# An antibody Fv against a winged helix-turn-helix protein from Bacteroidales

The site on this winged helix-turn-helix domain-containing protein posed a problem of mixed chemistry. Lysines, carboxylates and amides lay beside aromatic rings, across helices, strands and loops. A binder had to cover the nonpolar surfaces while finding partners for the polar groups it buried.

Target sequence: MDKNEIGLNAGKVWQLLSNNDKWSYGNLKKKSGLKDKDLGAALGWLAREDKIEFEQEEEELYVYLCVNVYIG

Starting Fv: VH: QVQLQESGPGLVKPSETLSLTCTVSGGSINNDNWSWIRQPPGKGLEWIGYIFLGTSPYYNPSLKSRVTISVDTAKNQFSLNLNSVTAADTAVYYCARREQKSDGGGGEHTIIDVWGQGTPVTVSS VL: DIVMTQSPLSLPVTPGEPASMSCRSSQSDGEEVASDLVDWYLQKPGQSPQLLIYLSNDRASGVSDRFSGSGSGTNFTLKISRVEAEDVGVYYCMQSSNGLRTFGPGTKVDIK

This is the structural model for those sequences.
Amino acid sequence: MDKNEIGLNAGKVWQLLSNNDKWSYGNLKKKSGLKDKDLGAALGWLAREDKIEFEQEEEELYVYLCVNVYIG
Amino acid sequence: QVQLQESGPGLVKPSETLSLTCTVSGGSINNDNWSWIRQPPGKGLEWIGYIFLGTSPYYNPSLKSRVTISVDTAKNQFSLNLNSVTAADTAVYYCARREQKSDGGGGEHTIIDVWGQGTPVTVSS
Amino acid sequence: DIVMTQSPLSLPVTPGEPASMSCRSSQSDGEEVASDLVDWYLQKPGQSPQLLIYLSNDRASGVSDRFSGSGSGTNFTLKISRVEAEDVGVYYCMQSSNGLRTFGPGTKVDIK
Repeated sequence: MDKNEIGLNAGKVWQLLSNNDKWSYGNLKKKSGLKDKDLGAALGWLAREDKIEFEQEEEELYVYLCVNVYIG
Repeated sequence: QVQLQESGPGLVKPSETLSLTCTVSGGSINNDNWSWIRQPPGKGLEWIGYIFLGTSPYYNPSLKSRVTISVDTAKNQFSLNLNSVTAADTAVYYCARREQKSDGGGGEHTIIDVWGQGTPVTVSS
Repeated sequence: DIVMTQSPLSLPVTPGEPASMSCRSSQSDGEEVASDLVDWYLQKPGQSPQLLIYLSNDRASGVSDRFSGSGSGTNFTLKISRVEAEDVGVYYCMQSSNGLRTFGPGTKVDIK
């Protein structure tokens, strides 16, 4: 896993999130086809760019786009 | 189980504002996806808009200039206002909630999609 | 803007037989990744719509395994492996990429 692969995976995850659902981590993993290490790295990339927010509930992490990321 | 019920006047005069309320029971309005959808008689479904995170509405571009969706968390309701209505706005109006969920076990994941029963609105002079 | 089309618009079916319908999006420059953001709904006569298939190919909770979804890019398919009388209604696809929701015109399924 290198920087280019992380960036490509981040792009893939971001396009899934583009429906503006609050995605469960489990659904995001299933639909992205990424293993936990790769998904975690992709989410870290998106979080660093301020493109996503997290909401932690007990055993499940939820992920969604920041407000106004796709206003247009 | 979350349940949704639309309410409001069934008849609205042209040029006036259509105002509908969706009352939520069995759960709270929180940071989920809360939508308004309509269906003109004998026609298909049209998404009007939704509130993502309870405070960030997204609107169908064809309606954006006339529509406002808002939330009243104290009353556990969300509302639709559609200004300057015409006969083309005659439809059944639905509210809906969409939530992605993990079942917490077995690795199963799903979407929970709940719709109100719909409320007919006629725009007539 | 994205336009959704469905084919056929009317689908007469015979109970016990398979059925298939399609949904297509136009103006889909984001077809590579966003193609999985298509859902299918059934509206039975006199009822509110109900989710059948989400995110292209996953069945919603409680939906019979007779229903399956597939597709990518701009072309999506819903199949019923063995039609039952209760399957009568209008089937809508919906695309949800880029913060918008766009329904197709629906495929009306009726018993022959």

All structures were computed, and all outcomes were predictions from their interfaces rather than measurements. H: and L: mark the binder's heavy and light chains, each numbered sequentially; unprefixed residues belong to the target. Each mutant was compared with the baseline, the best design up to that point.

At the start, the heavy chain and CDR-L3 surrounded the target's N20–S24 loop, while the light chain also met the helical residues around S18 and K31.

1. With H:Q100N + H:H109D + L:G30P, the predicted grip on the target loosened. In CDR-H3, the shorter H:N100 kept contact with W23, S24 and N27 but lost the hydrogen bond to D21. H:D109 gained hydrogen bonds but brought a negative charge near E60. Either the lost bond or the repulsion may have been costly; L:P30 made no lasting contact.

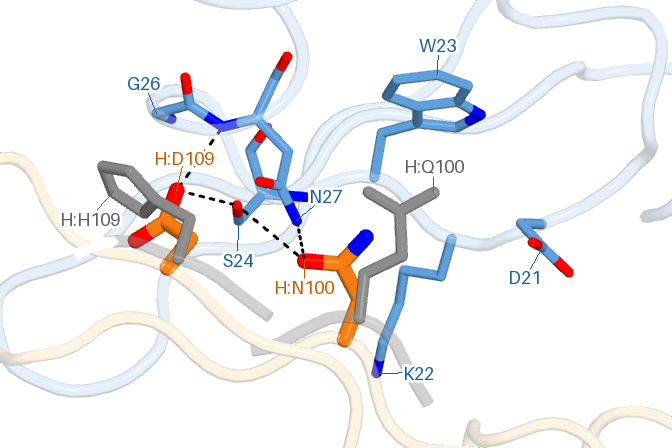
H:Q100N and H:H109D near D21, W23, S24 and N27, with old side chains gray, new ones orange and target residues blue. The close-ups each come from a single predicted structure, whose polar contacts are dashed; some don't hold up in repeat predictions, and the text doesn't count them.

2. The H:N33F + H:I111N + L:G30S mutant was expected to bind far less tightly than the baseline. H:N33 in CDR-H1 had hydrogen-bonded to the N20 backbone, H:I111 had grazed D21, and L:G30 had no regular partner. The mutant could not be placed reliably, leaving the responsible replacement unknown.

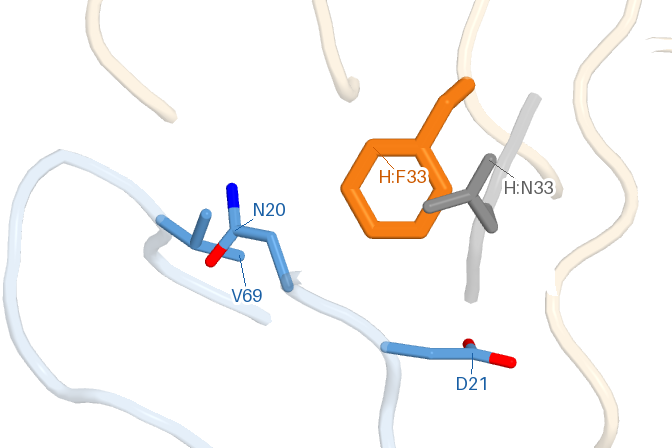
H:N33F beside N20, D21 and V69.

3. Predicted binding with H:S102H + L:A34L + L:Y54N held. The larger H:H102 extended its packing from E60 to Y62, but contacts with D21, W23 and G26 lapsed elsewhere, possibly cancelling the gain. Both light-chain positions lost only marginal contacts.

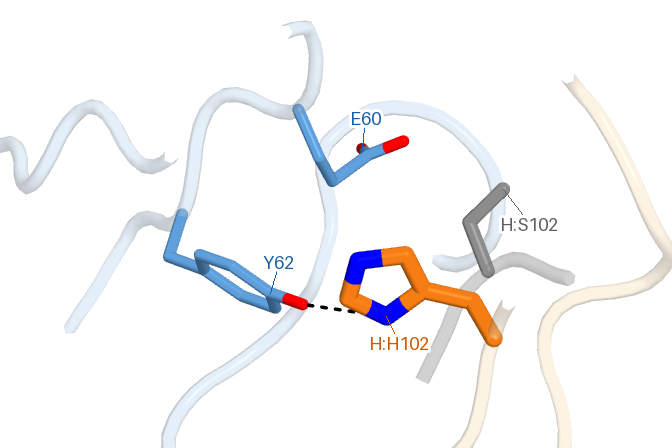
H:S102H beside E60 and Y62.

4. Introducing L:L55F + L:G99D + L:R101D sharply decreased the computed affinity, and no dependable complex emerged. L:L55 had rested against W23 and K31, L:G99 had bonded backbone to backbone with S18, and L:R101 had formed a salt bridge with D21. Reversing that charge beside a carboxylate was one plausible cause.

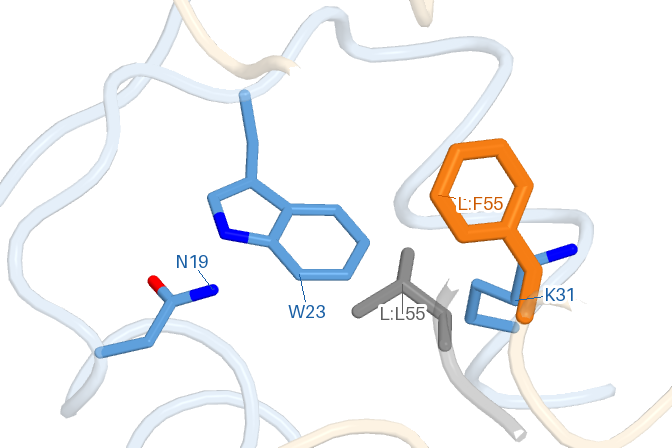
L:L55F beside N19, W23 and K31.

5. Introduced together, H:L53D + H:Y58F + L:L37N compromised the predicted affinity. H:D53 traded packing on Y64 for a salt bridge with K22, uncomfortably near E55. In CDR-L1, L:N37 gave up the leucine's packing against L16, N19 and W23, while H:F58 lost a faint contact with N20. The binder shifted, and the new ion pair apparently did not repay the lost nonpolar contacts.

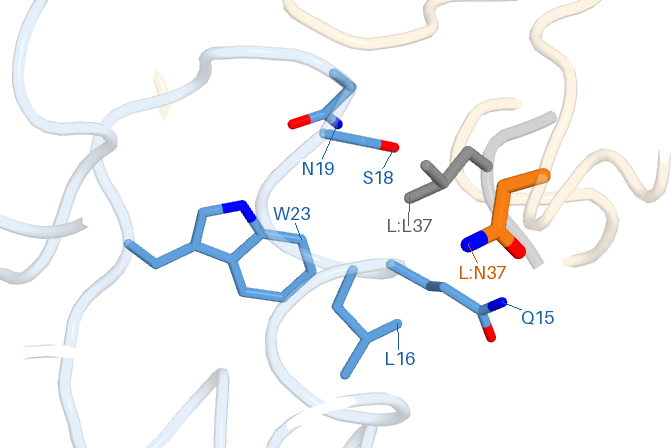
L:L37N among Q15, L16, N19 and W23.

6. The modelled grip of H:N31D + H:D32N + H:Y58W loosened greatly. The H:N31 backbone had bonded to K22, while H:D32 and H:Y58 had only brushed K22 and N20, respectively. With no trustworthy structure for the mutant, these modest contacts did not explain the loss.

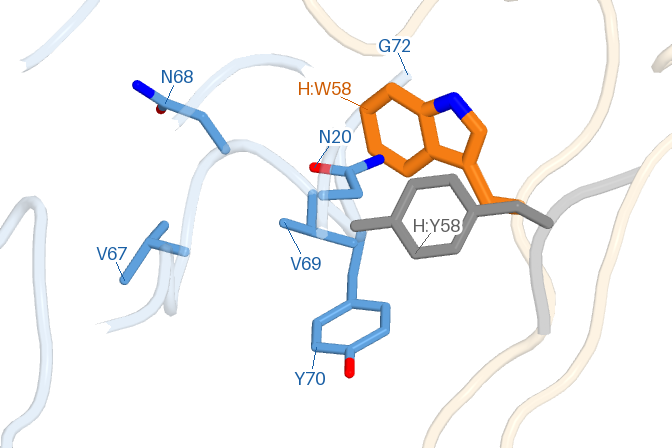
H:Y58W near N20, V67 and Y70.

7. The L:L37V + L:N98Q + L:G99M mutant was predicted to bind much less tightly, and its placement was uncertain. L:L37 had covered L16 and W23, which a shorter valine might not reach. L:N98 and L:G99 had both held S18 through backbone hydrogen bonds, an arrangement that a side chain in place of glycine could have disturbed.

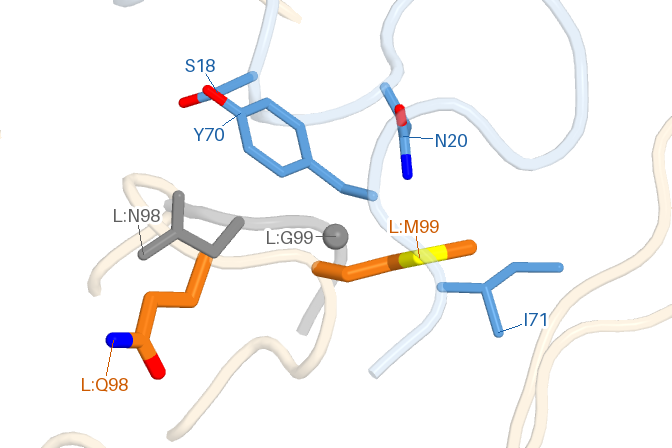
L:G99M and L:N98Q near S18 and N20, overlaid on the baseline pose.

8. Computed binding with H:Y58L + H:Q100L + L:D58Y worsened severely, with no convincing binding mode. Leucine could not reproduce the side-chain hydrogen bonds of H:Q100 to D21 and N27, nor tyrosine the salt bridges of L:D58 with K30 and K31. H:Y58 had offered little direct contact.

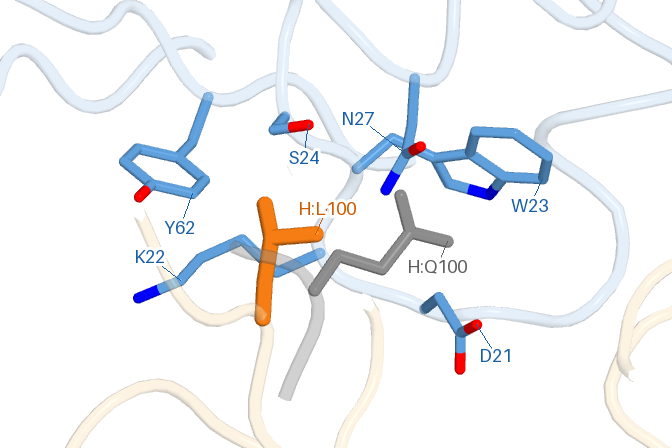
H:Q100L near D21, W23 and N27, overlaid on the baseline pose.

9. Introducing H:Y58L + L:D58Y + L:N98S greatly reduced the predicted affinity, again without a reliable complex. H:Q100 was intact this time, but L:N98, a backbone partner of S18, had changed. Loss of the CDR-L2 carboxylate facing K30 and K31 was a reasonable suspect in both mutants, although they also shared H:Y58L.

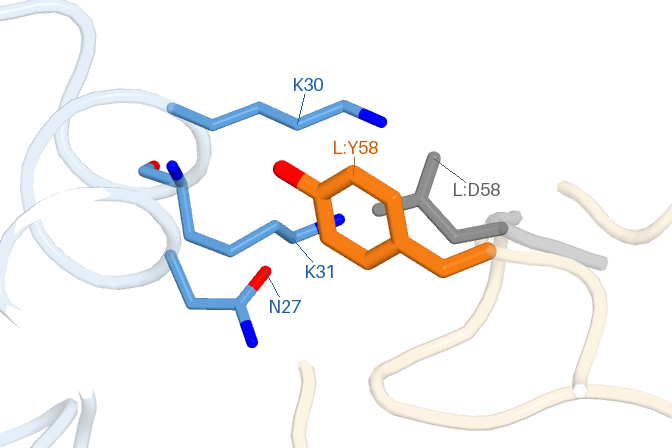
L:D58Y near N27, K30 and K31, overlaid on the baseline pose.

10. Introduced into the binder, H:N33F + H:Q100R + H:K101R gave a greatly improved predicted affinity. The pose shifted, and H:F33 exchanged its hydrogen bond for packing on N20 and D21. H:R100 gave up the glutamine's bonds to D21, S24 and N27, instead bonding to the N20 backbone and, despite their like charges, pairing its own backbone with that of K22. H:R101, where lysine had been peripheral, lay against K22 and Y62 and formed a salt bridge with E57. H:S102 also paired with the K22 backbone. This closer fit of CDR-H3 probably contributed, though no replacement was isolated, and H:N33F had fared very differently in mutant 2. All three entered the baseline.

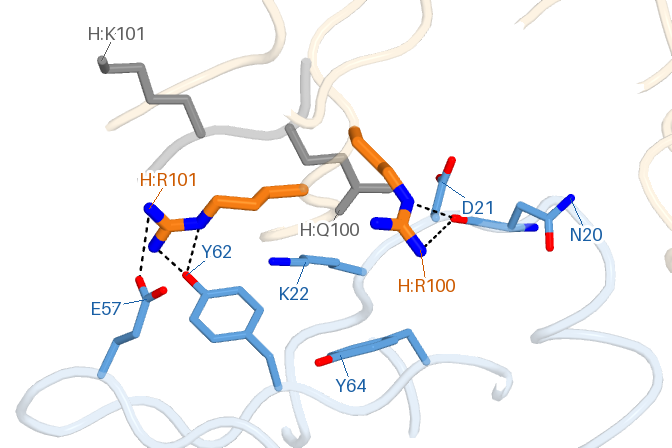
H:Q100R and H:K101R near N20, K22, E57 and Y62, with the previous binder overlaid on the new pose.

11. With H:R98K + H:S102V + L:A34L, the predicted grip tightened. H:V102 kept the serine's contacts with K22, W23 and N27, adding packing on D21 and a backbone bond to S24. Valine favors extended backbones and offers nonpolar surface, which may have suited this position. The gain came even though H:K98 lost the salt bridge to D21 and L:L34 lost a backbone bond to Q15. All three were carried forward.

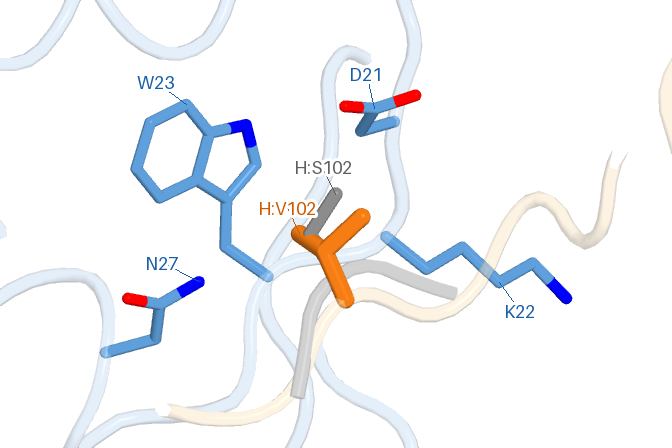
H:S102V beside D21, K22, W23 and N27.

12. The L:V33N + L:S35V + L:S97Y mutant was expected to bind about as well as the baseline, which was retained. L:V35 newly covered Q15 and L16, and L:Y97 reached Q15, while L:N33 stayed clear of the target. The extra packing brought no net benefit, perhaps because H:D103 lost its backbone bond to N27.

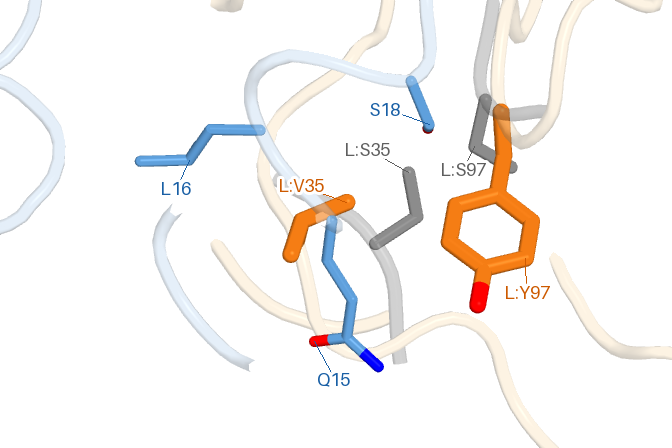
L:S97Y and L:S35V near Q15, L16 and S18.

13. Modelled binding with H:T55G + L:S97Y + L:N98G held, and the baseline stayed. H:G55 gave up the threonine's packing on V67, while L:Y97 again met Q15. L:G98 kept one of two hydrogen bonds to S18, suggesting that the asparagine side chain was dispensable in this combination.

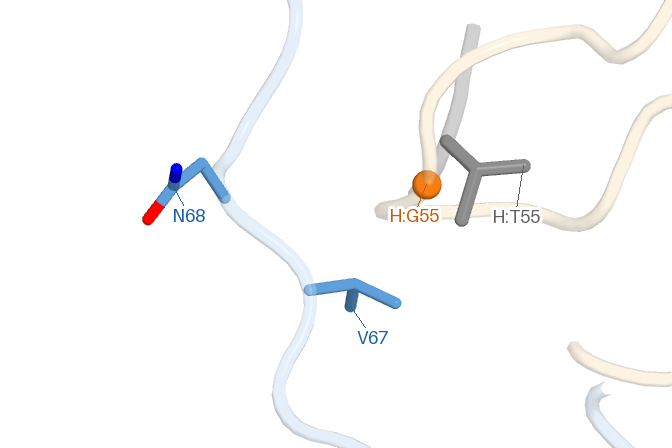
H:T55G beside V67 and N68.

14. Introducing H:F33L + H:G104N + L:S96L steeply lowered the computed affinity and left the binding geometry unresolved. The H:F33 ring had covered N20 and D21, which leucine might do less well. H:G104 and L:S96 had only skirted the target, but larger residues there could have distorted their loops.

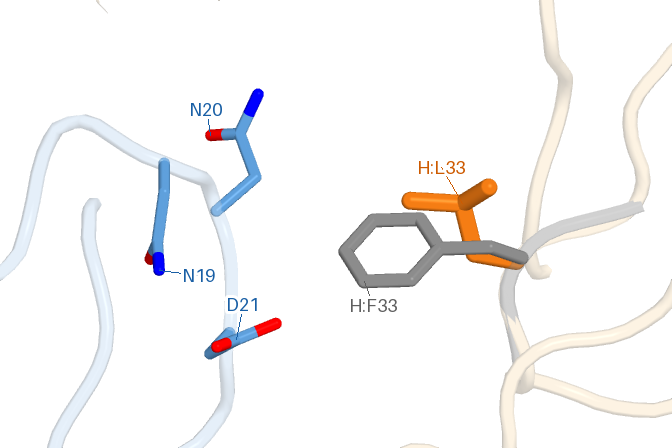
H:F33L near N19, N20 and D21, overlaid on the baseline pose.

15. Together, H:Y50T + H:R100Y + H:V102N badly compromised the predicted affinity. H:T50 lost the hydrogen bond to N20. H:Y100 still met K22 but lost both the N20 bond and the backbone pairing, and H:N102 kept none of the valine's contacts. The binder shifted, and a restored salt bridge from position H:98 to D21 apparently could not compensate.

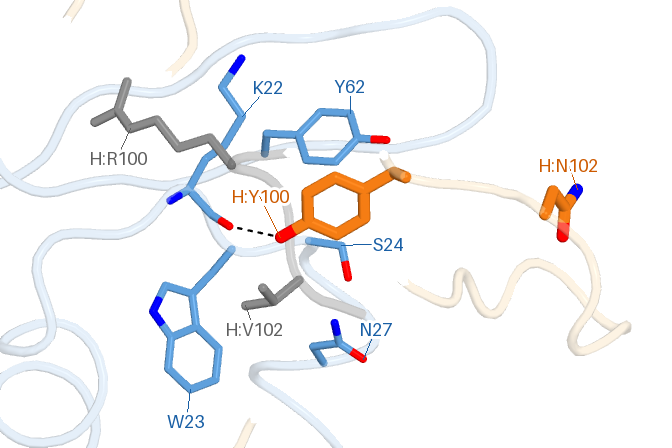
H:R100Y and H:V102N near K22, W23 and S24, with the baseline overlaid on the new pose.

16. The computed grip of H:F33V + L:L34A + L:G99K loosened drastically. H:V33 no longer reached N20 or D21, and position L:34 remained marginal. L:K99 kept its backbone bond to S18 and added contact with N20, but neighboring L:N98 lost both bonds to S18. The missing ring and a disturbed CDR-L3 were each plausible causes.

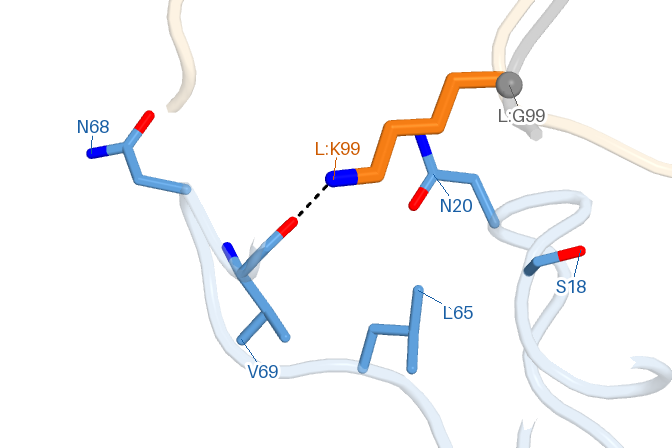
L:G99K near S18, N20 and V69.

17. The L:L55K + L:N98R + L:G99I mutant was predicted to bind far more weakly, and no credible pose was found. Lysine put a positive charge where leucine had lain against W23 and K31, and both CDR-L3 partners of S18 became bulkier. Repulsion or crowding could have been responsible.

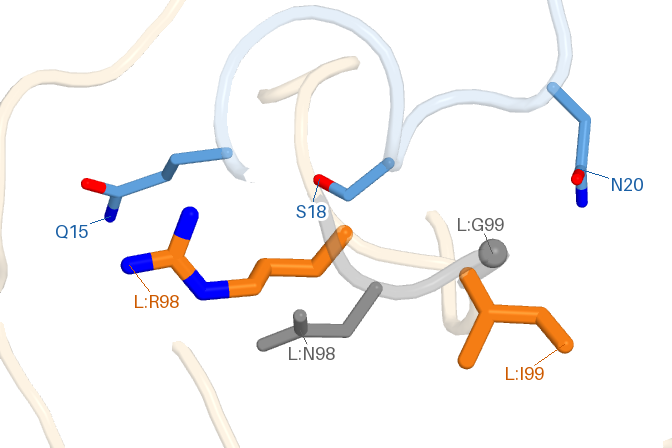
L:G99I and L:N98R near Q15, S18 and N20, overlaid on the baseline pose.

18. Predicted binding with H:F52L + H:G54N + H:Y58Q held, leaving the baseline in place. H:L52 lost the ring's packing on N20 and only grazed V67, H:N54 remained peripheral, and H:Q58 lost its slight contact with N20. The bond from H:N31 to K22 also lapsed. This part of CDR-H2 seemed to contribute little.

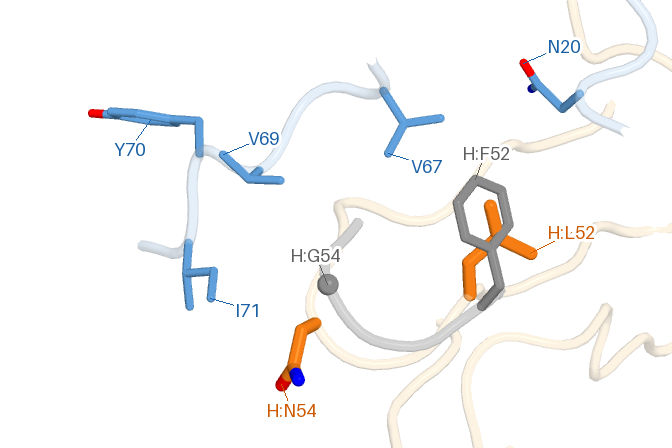
H:G54N and H:F52L near N20, V67 and V69.

The best design was mutant 11, carrying H:N33F + H:R98K + H:Q100R + H:K101R + H:S102V + L:A34L. It was predicted to bind far better than the start, with a confidently modelled interface.

Final Fv: VH: QVQLQESGPGLVKPSETLSLTCTVSGGSINNDFWSWIRQPPGKGLEWIGYIFLGTSPYYNPSLKSRVTISVDTAKNQFSLNLNSVTAADTAVYYCARKERRVDGGGGEHTIIDVWGQGTPVTVSS VL: DIVMTQSPLSLPVTPGEPASMSCRSSQSDGEEVLSDLVDWYLQKPGQSPQLLIYLSNDRASGVSDRFSGSGSGTNFTLKISRVEAEDVGVYYCMQSSNGLRTFGPGTKVDIK

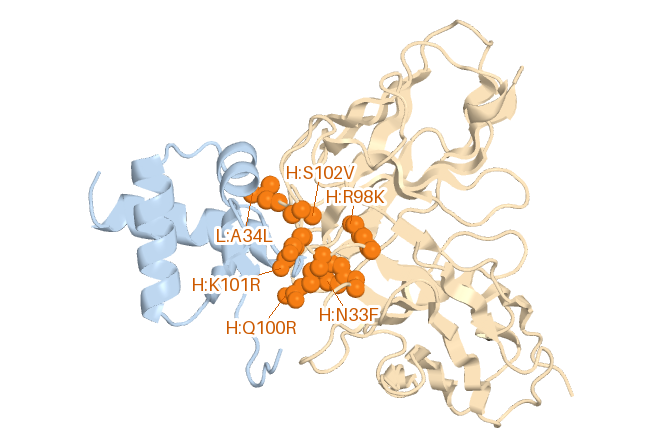
The final complex, with the target pale blue, the binder pale orange and side chains changed from the start as orange spheres.

Because replacements always came in groups, individual preferences remained inferences. The predictions favored a binder that enclosed the N20–S24 loop, with an aromatic ring at H:33 over N20 and D21, a hydrogen-bonding tyrosine at H:50, and backbone pairing from CDR-H3. That pairing went with arginine at H:100 and a compact nonpolar valine at H:102, while arginine at H:101 reached E55 and E57.

On the light chain, the predictions favored leucines at L:37 and L:55 around W23, a carboxylate at L:58 facing K31, and glycine at L:99 against S18. They argued against shrinking H:F33, placing acids near the target's carboxylates, making either leucine polar, or adding a side chain at L:99, which accompanied a large loss every time. Extra packing on Q15 offered no net gain, and contacts around V67 appeared negotiable.